An exposed β-strand edge poses a twofold chemical problem for a binder: its backbone needs precisely placed hydrogen-bond partners, while its side chains mix nonpolar groups with acidic ones that are costly to strip of water. The site considered here, a strand edge flanked by helices, lies on an antibiotic biosynthesis monooxygenase from Actinobacillus delphinicola, and the binder is a nanobody (VHH). All structures and outcomes described are computed predictions, and none is an experimental measurement.

Target sequence, possibly one domain of the protein: MSIVLIATIRAKAEFRDEIKTACEQMVKPSLADRGCEAYRLHLNTKDANEFVFYEVWQDASAIEAHNQSAHFQKFLSEIDGKCESVEIKELALI

Starting nanobody: QVQLVESGGSLVQPGGSLRLSCAASGRTYIILLMGWFRQAPGKEREFVAAINWNGGSTNYADSAKGRFTLSRDNTKNTVYLQMNSLKPDDTAVYYCAASNTLSKTVREEDFAYWGQGTQVTVSS

Predicted complex (target, then binder):
């Protein structure tokens, strides 16, 4: 059963463009990760500092491998200290 | 469904050391922050230390600075609290906690997942 994640990244205003670039660079490599079924980046139309990933993964092991990937680790280092908040939710279809 | 299991609570003499462990299981891929809180009898639960899952950044309460070290094992979803130079005032139930939110300030209300607690007693 696929796993749906919503990751919300709220950039500090002074780092917004840097965070946007880091988020954009995640899309192509993440789509190539084994078990990735969707990986889409969105901007909140009412808050230019808020970036949202919609992710669908085949199973938990795919997410675990993604979290250990070089592109994910690079992303974490690039955003460290530059966000107001980060949140990850898992969703179930109802 | 994230489960947190603490271990390592014990009776120790003043000046002694103790290492607490907290293992996370279940849907751990949503965890961004893990940490420790403690509660002495008749007192409010208080923050001790927290570590970012992904960045390795740590935050310590003033009472823990210089005496406690929080670390994590990236391969086991486990955090460790090394407590040195223990004092009777450190006597409490220590709770592991985890959050799917990471923000500038560590706040108790941000922690959605809690363990059952492990007792630490510092007494001669």
């Amino acid at each position: 059963m696929s796993i749906v994640l919503i990751a919300t990244i709220r950039a500090k205003a002074e780092f917004r463009d840097e965070i946007k670039t880091a988020c954009e660079q995640m899309v192509k490599p993440s789509l190539a990760d084994r078990g990735c079924e969707a990986y889409r980046l969105h901007l909140n139309t009412k808050d230019a500092n808020e970036f949202v990933f919609y992710e669908v993964w085949q199973d938990a092991s795919a997410i675990e491998a993604h979290n250990q990937s070089a592109h994910f680790q690079k992303f974490l280092s690039e955003i460290d200290g530059k966000c107001e908040s980060v949140e990850i939710k898992e969703l179930a279809l109802i | 469904q994230v489960q947190l299991v603490e271990s390592g609570g014990s009776l120790v003499q003043p000046g002694g050391s103790l290492r607490l462990s907290c293992a996370a299981s279940g849907r751990t891929y949503i965890i961004l922050l893990m940490g420790w809180f403690r509660q002495a009898p008749g007192k409010e639960r208080e923050f001790v230390a927290a570590i970012n899952w992904n960045g390795g950044s740590t935050n310590y309460a003033d009472s823990a600075k210089g005496r406690f070290t929080l670390s994590r094992d990236n391969t086991k979803n486990t955090v460790y609290l090394q407590m040195n130079s223990l004092k009777p005032d450190d006597t409490a139930v220590y709770y592991c906690a985890a959050s799917n939110t990471l923000s500038k300030t560590v706040r108790e209300e941000d922690f959605a997942y809690w363990g059952q607690g492990t007792q630490v007693t510092v007494s001669s």

Residues are numbered sequentially along each chain, without an antibody numbering scheme. In the starting model, the binder's CDR3 runs along the target strand, with N100, L102 and K104 pairing their backbones with target I88, V86 and E84, respectively. In CDR1, R27 forms a salt bridge with target E90, Y29 lies in a nonpolar patch beside it, and I30 and L32 rest on the strand. N54 of CDR2 touches target L76. Each design is made from, and compared with, the running best, initially this starting nanobody.

## Design 1: Y29F and S103L

Y29F in CDR1 and S103L in CDR3 together reduce predicted binding. Phenylalanine keeps the tyrosine's contacts with target I3, L5, A60, I63 and E90 but, lacking a hydroxyl, loses the hydrogen bond to E90. L103 settles against target S85, which the serine only grazed. The missing hydrogen bond is a plausible cause, although the two mutations are not separated.

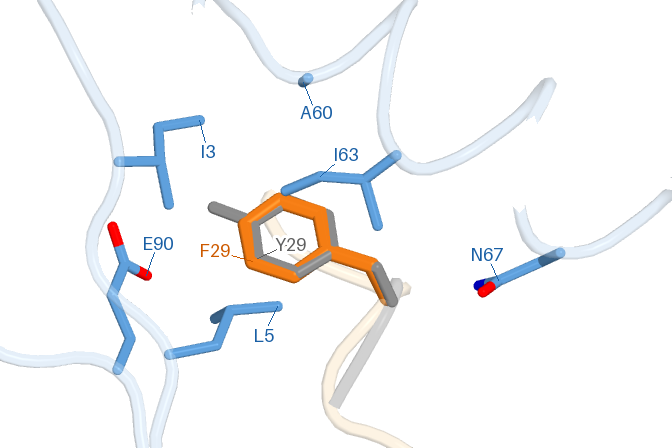
Y29F near target I3, L5, A60, I63 and E90, with the old side chain in gray, the new one in orange and target residues in blue. Each close-up shows one of several predicted models, with close polar atoms joined by dashes; a bond that most other predictions lack is treated as absent in the text.

## Design 2: N100L and L102Y

Combining N100L and L102Y in CDR3 gives a large predicted loss. N100 holds the backbone of target I88 through both its main chain and its side chain, and leucine retains neither bond. Y102 still pairs with target V86 and adds side-chain contact there. Binder Y29 also loses target I3 and L5, and I30 loses I88, suggesting that the disturbance spreads to CDR1.

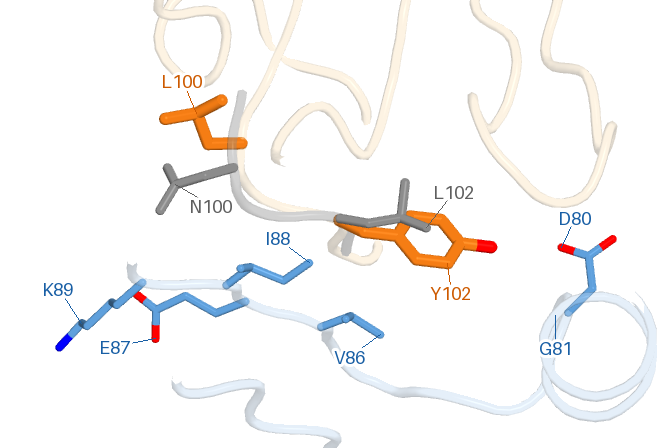
L102Y and N100L beside target V86, E87, I88 and K89.

## Design 3: N52H and N54Y

With N52H and N54Y in CDR2, predicted binding is improved. N54 reaches only target L76, whereas Y54 lies against N67, F72 and L76 and hydrogen-bonds to N67. Tyrosine suits this helical surface, offering a ring to the nonpolar residues and a polar group to the amide. Position 52 goes from brushing target D80 to having no lasting contact, so Y54 is the likelier contributor. Both mutations enter the running best.

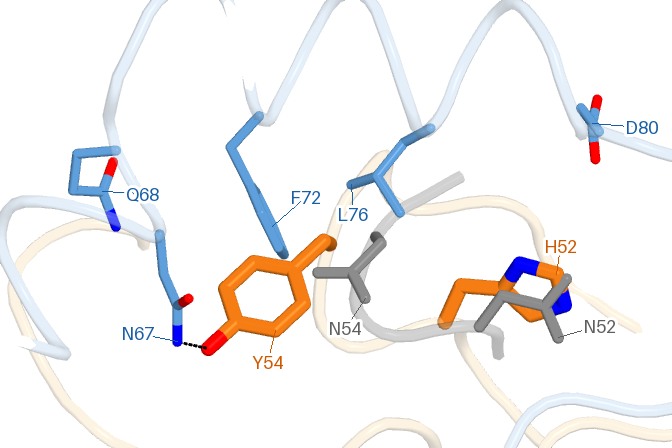
N54Y and N52H with target N67, F72, L76 and D80.

## Design 4: Y29V

Y29V alone lowers predicted affinity. Of the target residues covered by the tyrosine, valine reaches only I63, giving up I3, L5, A60 and the hydrogen bond to E90. A backbone bond between binder K104 and target E84 reappears but does not compensate. A short nonpolar side chain apparently cannot span this patch.

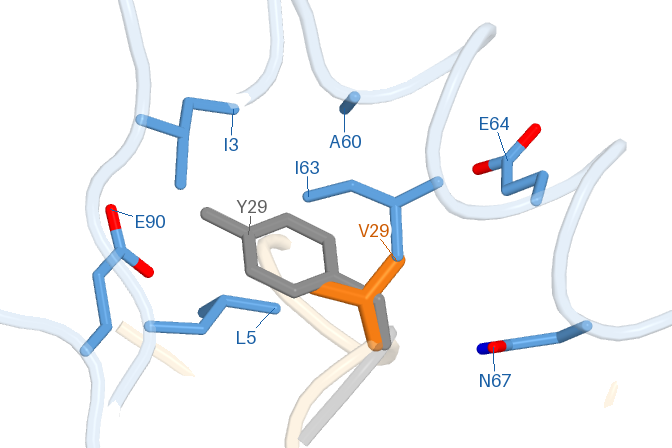
Y29V among target I3, L5, A60, I63 and E90.

## Design 5: Y54V

The Y54V variant is less likely to bind, by the model. Valine keeps target L76 but loses F72 and N67, including the hydrogen bond. In CDR3, S103 gains contact with target S85, while K104 gains a backbone bond to E84 and leaves K12. Because H52 is retained, this comparison supports a contribution from the tyrosine itself.

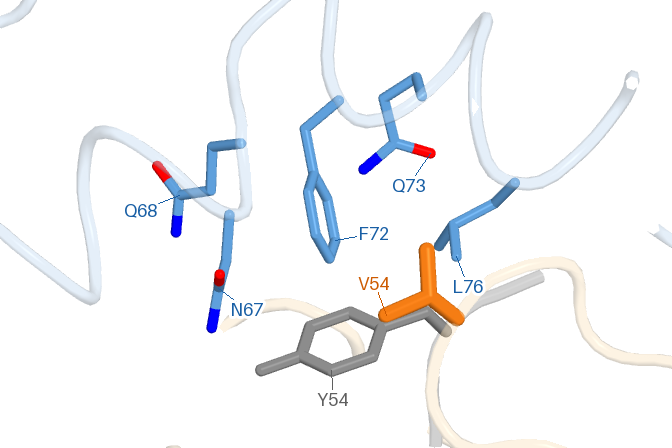
Y54V facing target N67, F72 and L76.

## Design 6: Y54A and T101F

Predicted binding is reduced by Y54A in CDR2 together with T101F in CDR3. Alanine, like valine, touches only target L76. F101 lies against target S85 and E87, more contact than the threonine makes, and binder S57 gains a hydrogen bond to target D80. These additions seem insufficient to offset removal of the Y54 ring.

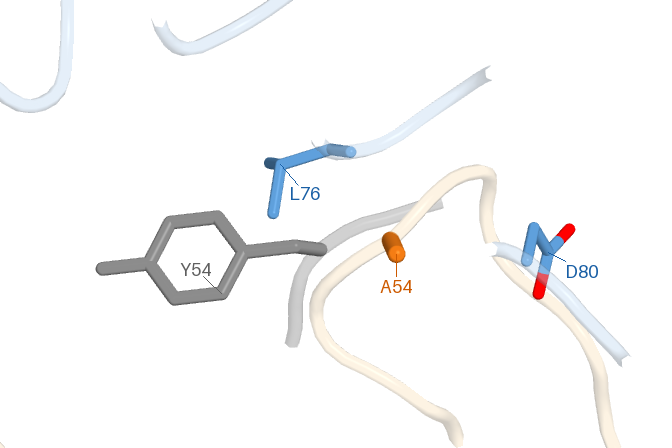
Y54A near target L76 and D80, with the old binder laid onto the new pose.

## Design 7: I30W

I30W in CDR1 produces a large predicted loss. The isoleucine rests on target I88, a compact pairing of aliphatic side chains. With tryptophan, the model finds no reliable placement for the binder, so there are no new contacts to interpret. The indole may simply be too bulky for the space beside the strand.

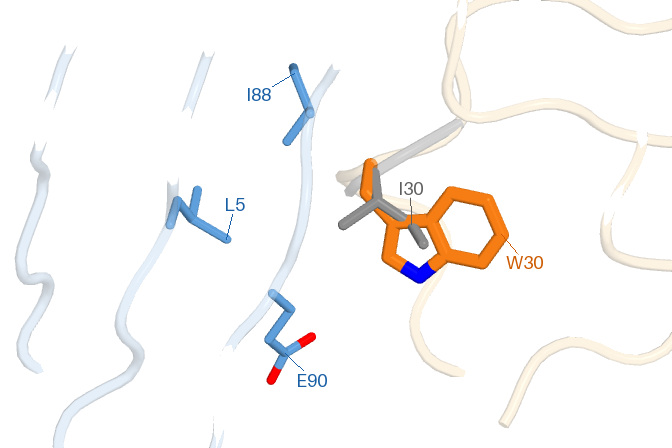
I30W with target L5, I88 and E90.

## Design 8: Y29I and L32I

For the CDR1 pair Y29I and L32I, predicted affinity is much lower. Y29 normally covers the patch around target I63, and L32 lies across V86, E87 and I88. The variant has no dependable docked structure. Losing the ring and moving the branch point at position 32 could both spoil the fit, but their shares are unknown.

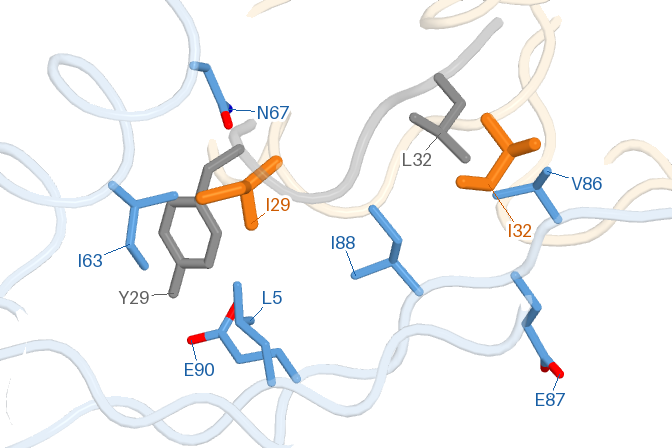
Y29I and L32I near target L5, I63, V86, E87, I88 and E90.

## Design 9: I31P and T101F

I31P in CDR1 with T101F in CDR3 leaves the nanobody far less likely to bind, by the model. I31 has no persistent target contact and T101 only skims target V86 and E87, yet the variant cannot be placed with confidence. Contacts do not explain this. Since design 6 docks with F101, suspicion falls on proline, which restricts the backbone between the contact residues I30 and L32.

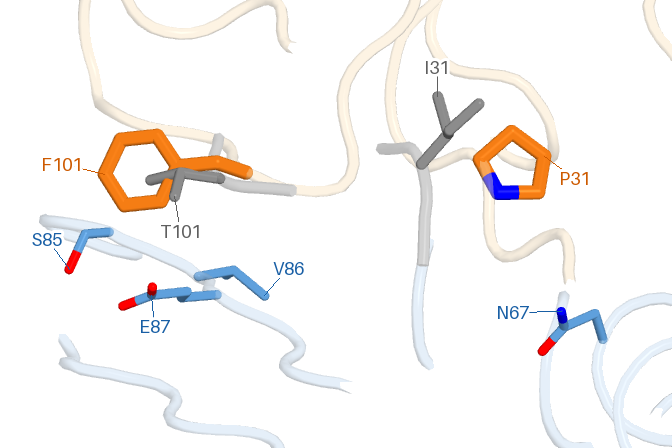
T101F and I31P with target N67, S85, V86 and E87.

## Design 10: L32Y and N100H

A large predicted loss follows L32Y in CDR1 and N100H in CDR3. Both original residues meet target I88, the leucine by nonpolar contact and the asparagine by hydrogen bonding. The model leaves the new binding arrangement unresolved. Two larger rings might crowd this stretch of strand, though neither mutation is tested alone.

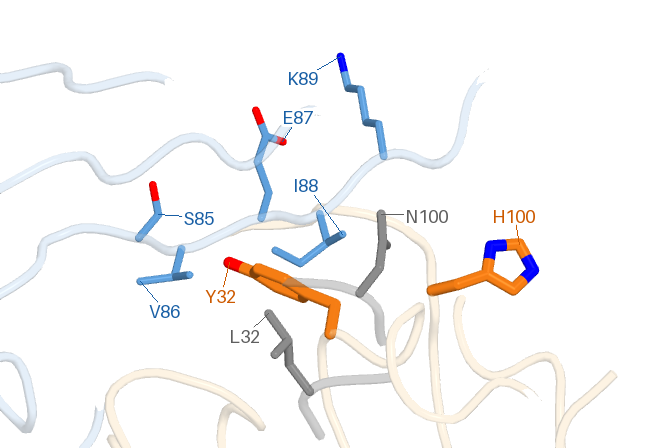
L32Y and N100H along target V86, E87 and I88.

## Design 11: G55R

G55R in CDR2 raises predicted affinity. Glycine makes no lasting contact, whereas arginine extends along target L76 and S77 and forms a salt bridge with D80. Its long aliphatic stem and charged tip suit a helix followed by an acidic loop residue. Binder L102 also gains side-chain contact with target V86. R55 is carried forward in the running best.

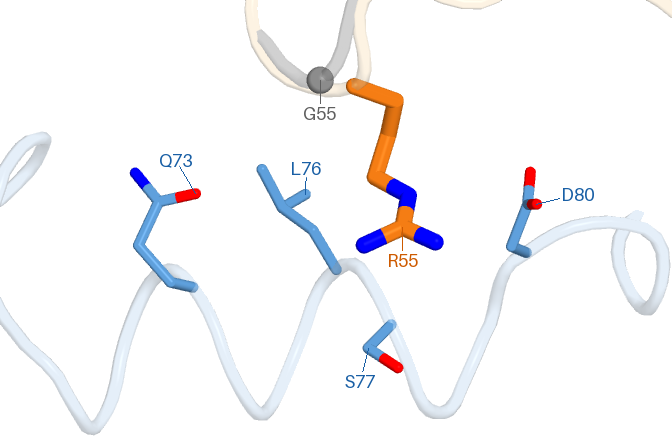
G55R beside target Q73, L76, S77 and D80.

## Design 12: R27V and Y29Q

Predicted binding is greatly reduced with R27V and Y29Q in CDR1. V27 touches target I3 and E90 but cannot form the salt bridge. Q29 keeps only I63 from the tyrosine's patch and hydrogen-bonds to target E64 instead of E90. Elsewhere, binder Q1 gains a backbone hydrogen bond to E90, R55 shifts from L76 and S77 toward D80, and L102 loses its side-chain contact with V86. Removing both polar side-chain partners of E90, along with the ring, probably loosens this end of the interface.

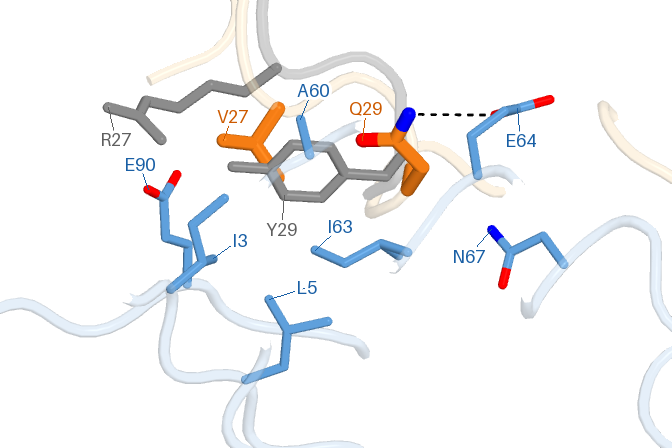
Y29Q and R27V near target I3, I63, E64 and E90.

## Design 13: T101R and K104R

T101R and K104R in CDR3 yield a predicted gain. R101 replaces a glancing contact with a salt bridge to target E87. R104 keeps the lysine's salt bridge to target E84 and its contact with K12, and also pairs with the E84 backbone. Binder R55 gains packing against target D80, while L32 loses E87. The arginines lie near the like charges of target R10 and K12, but attraction to the glutamates appears to prevail. Both join the running best, with their individual contributions unresolved.

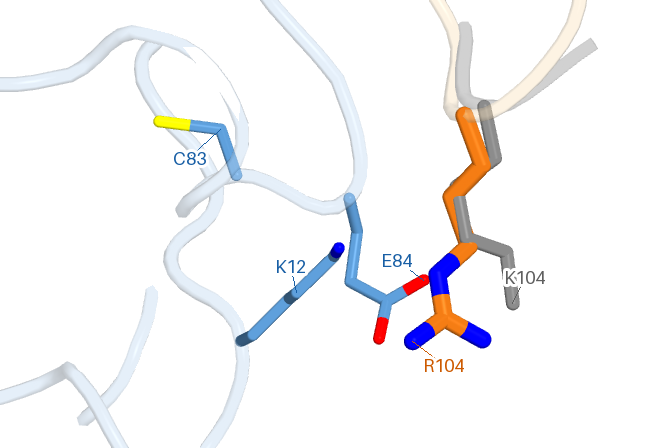
K104R with target K12, C83 and E84.

## Design 14: Y54G

With Y54G, predicted affinity is lower. Glycine barely reaches target Q73 and L76, and the tyrosine's contacts with N67 and F72 vanish, although binder L32 regains target E87. As with valine and alanine, a small residue seems to leave the helical surface uncovered, even with the added salt bridges in place.

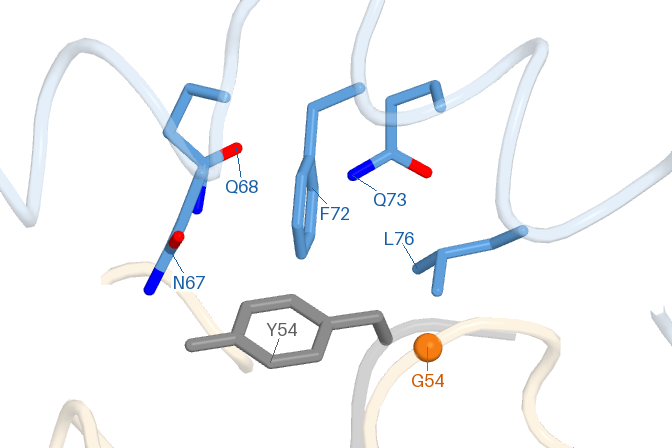
Y54G opposite target N67, F72, Q73 and L76.

## Design 15: S103N

S103N in CDR3 leaves predicted binding essentially unchanged. Both side chains only brush target E84 and S85, consistent with a peripheral position that accepts either small polar residue. Binder R101 is no longer close to target R10, with no evident benefit. The running best keeps serine.

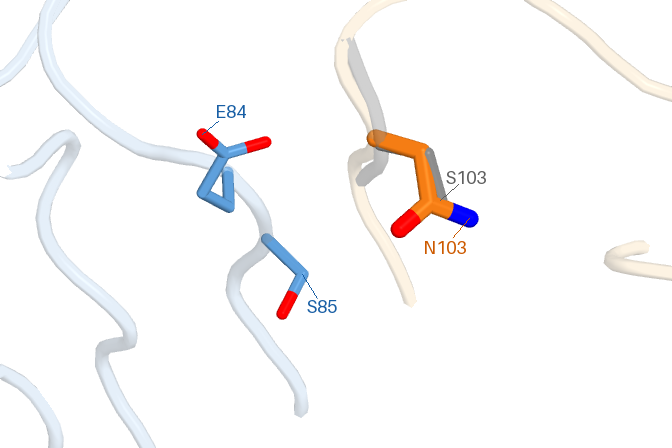
S103N next to target E84 and S85.

## Design 16: N100I and R101H

The CDR3 mutations N100I and R101H cause a large drop in predicted affinity. I100 preserves main-chain pairing with target I88 but cannot supply the side-chain hydrogen bond. H101 touches and hydrogen-bonds to target E87, without the salt bridge. Binder R104 also loses its backbone bond to target E84, while L32 regains E87. Weakening several polar links along one strand plausibly accounts for the result.

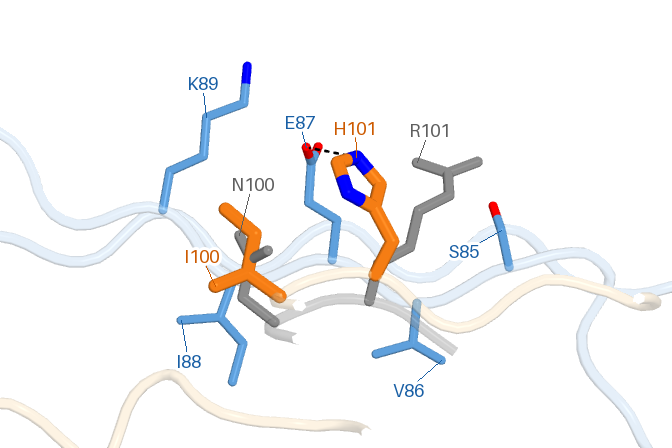
R101H and N100I along target S85, V86, E87 and I88.

## Design 17: Y29S

Y29S results in a predicted loss. Serine retains target I63 and a backbone hydrogen bond to N67 that Y29 also makes in the running best. It loses I3, L5, A60 and E90. A hydroxyl alone is apparently insufficient without a ring to cover the patch and carry it to the glutamate.

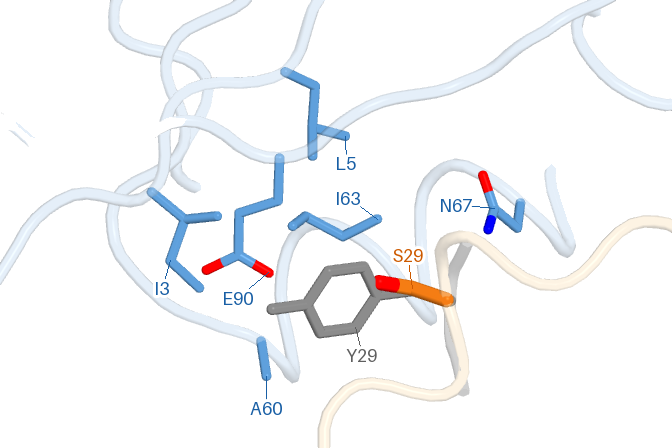
Y29S among target I3, L5, A60, I63, N67 and E90.

## Design 18: L32G and R104Y

By the model, L32G in CDR1 with R104Y in CDR3 makes binding much less likely. Glycine gives up the leucine's contacts with target V86 and I88. Y104 touches target G81, abandoning K12 and both the salt bridge and backbone bond to E84. Binder R101 trades its salt bridge with target E87 for a hydrogen bond to S85. Nonpolar contact and charge pairing disappear together, so either may be responsible.

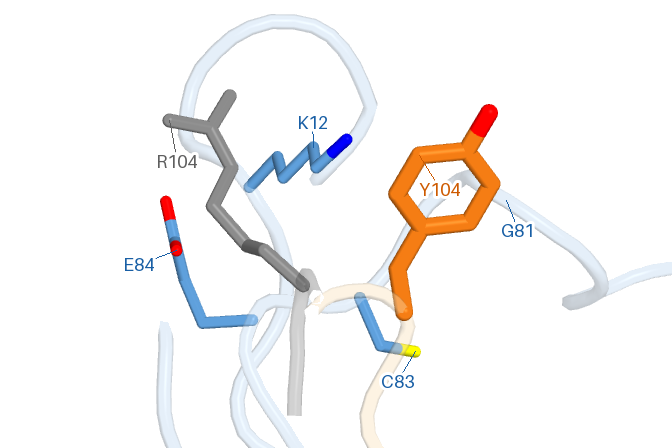
R104Y near target K12, G81, C83 and E84.

## Design 19: Y29W and N100F

Y29W in CDR1 and N100F in CDR3 reduce predicted binding. Tryptophan covers the same patch as tyrosine and still hydrogen-bonds to target E90, though the backbone bond to N67 is lost. F100 keeps main-chain pairing with target I88 and touches E87, but lacks the asparagine's side-chain bond. Binder R101 is no longer near target R10. Either missing hydrogen bond could contribute to the loss.

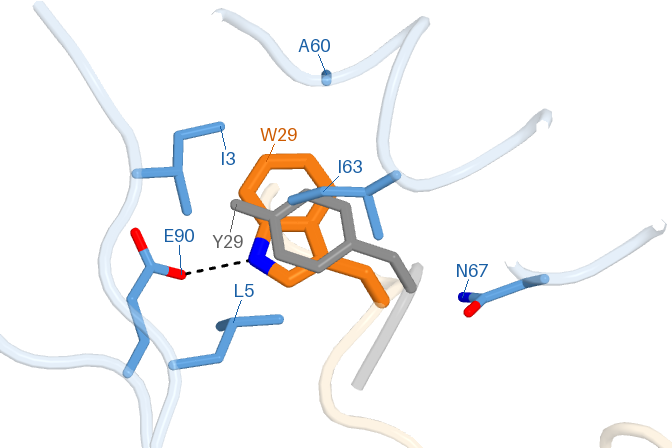
Y29W with target I3, L5, A60, I63, N67 and E90.

## The overall best design

Design 13 is the overall best, carrying N52H, N54Y, G55R, T101R and K104R. Its predicted binding is much improved over the starting nanobody, and its interface is modelled with confidence.

Final sequence: QVQLVESGGSLVQPGGSLRLSCAASGRTYIILLMGWFRQAPGKEREFVAAIHWYRGSTNYADSAKGRFTLSRDNTKNTVYLQMNSLKPDDTAVYYCAASNRLSRTVREEDFAYWGQGTQVTVSS

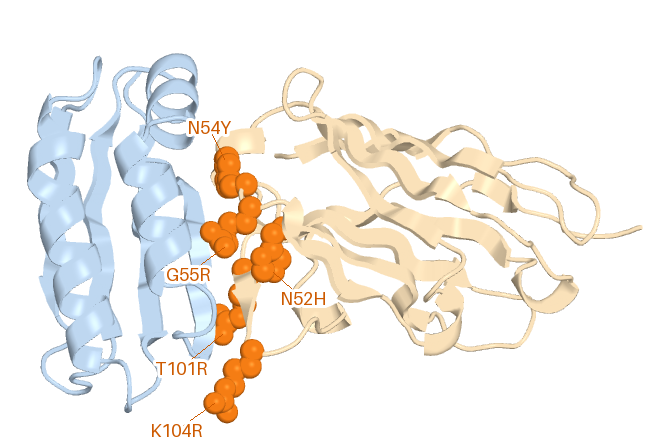
The whole final complex, with the target in pale blue, the binder in pale orange and side chains that differ from the start as orange spheres.

## What this target wants from a binder

The predictions favor a CDR3 that pairs with the target strand through binder positions 100, 102 and 104. Asparagine appears preferred at 100, where its side chain adds a hydrogen bond to the target I88 backbone, although every replacement comes with a second mutation. Aliphatic I30, L32 and L102 cover target I88 and V86.

Two tyrosines serve the mixed nonpolar and polar patches. Binder Y29 spans target I3, L5, A60 and I63 while bonding to E90, and binder Y54 covers target F72 and L76 while bonding to N67. Long, positively charged side chains suit the acidic residues, with binder R27, R55, R101 and R104 meeting target E90, D80, E87 and E84, respectively. Position 103 accepts serine or asparagine.

The predictions disfavor small residues at 29 or 54 and tryptophan at 30. With less certainty, because the mutations come in pairs, they also argue against proline at 31, replacing L32 or N100, and removing the positive charges that face the target's glutamates.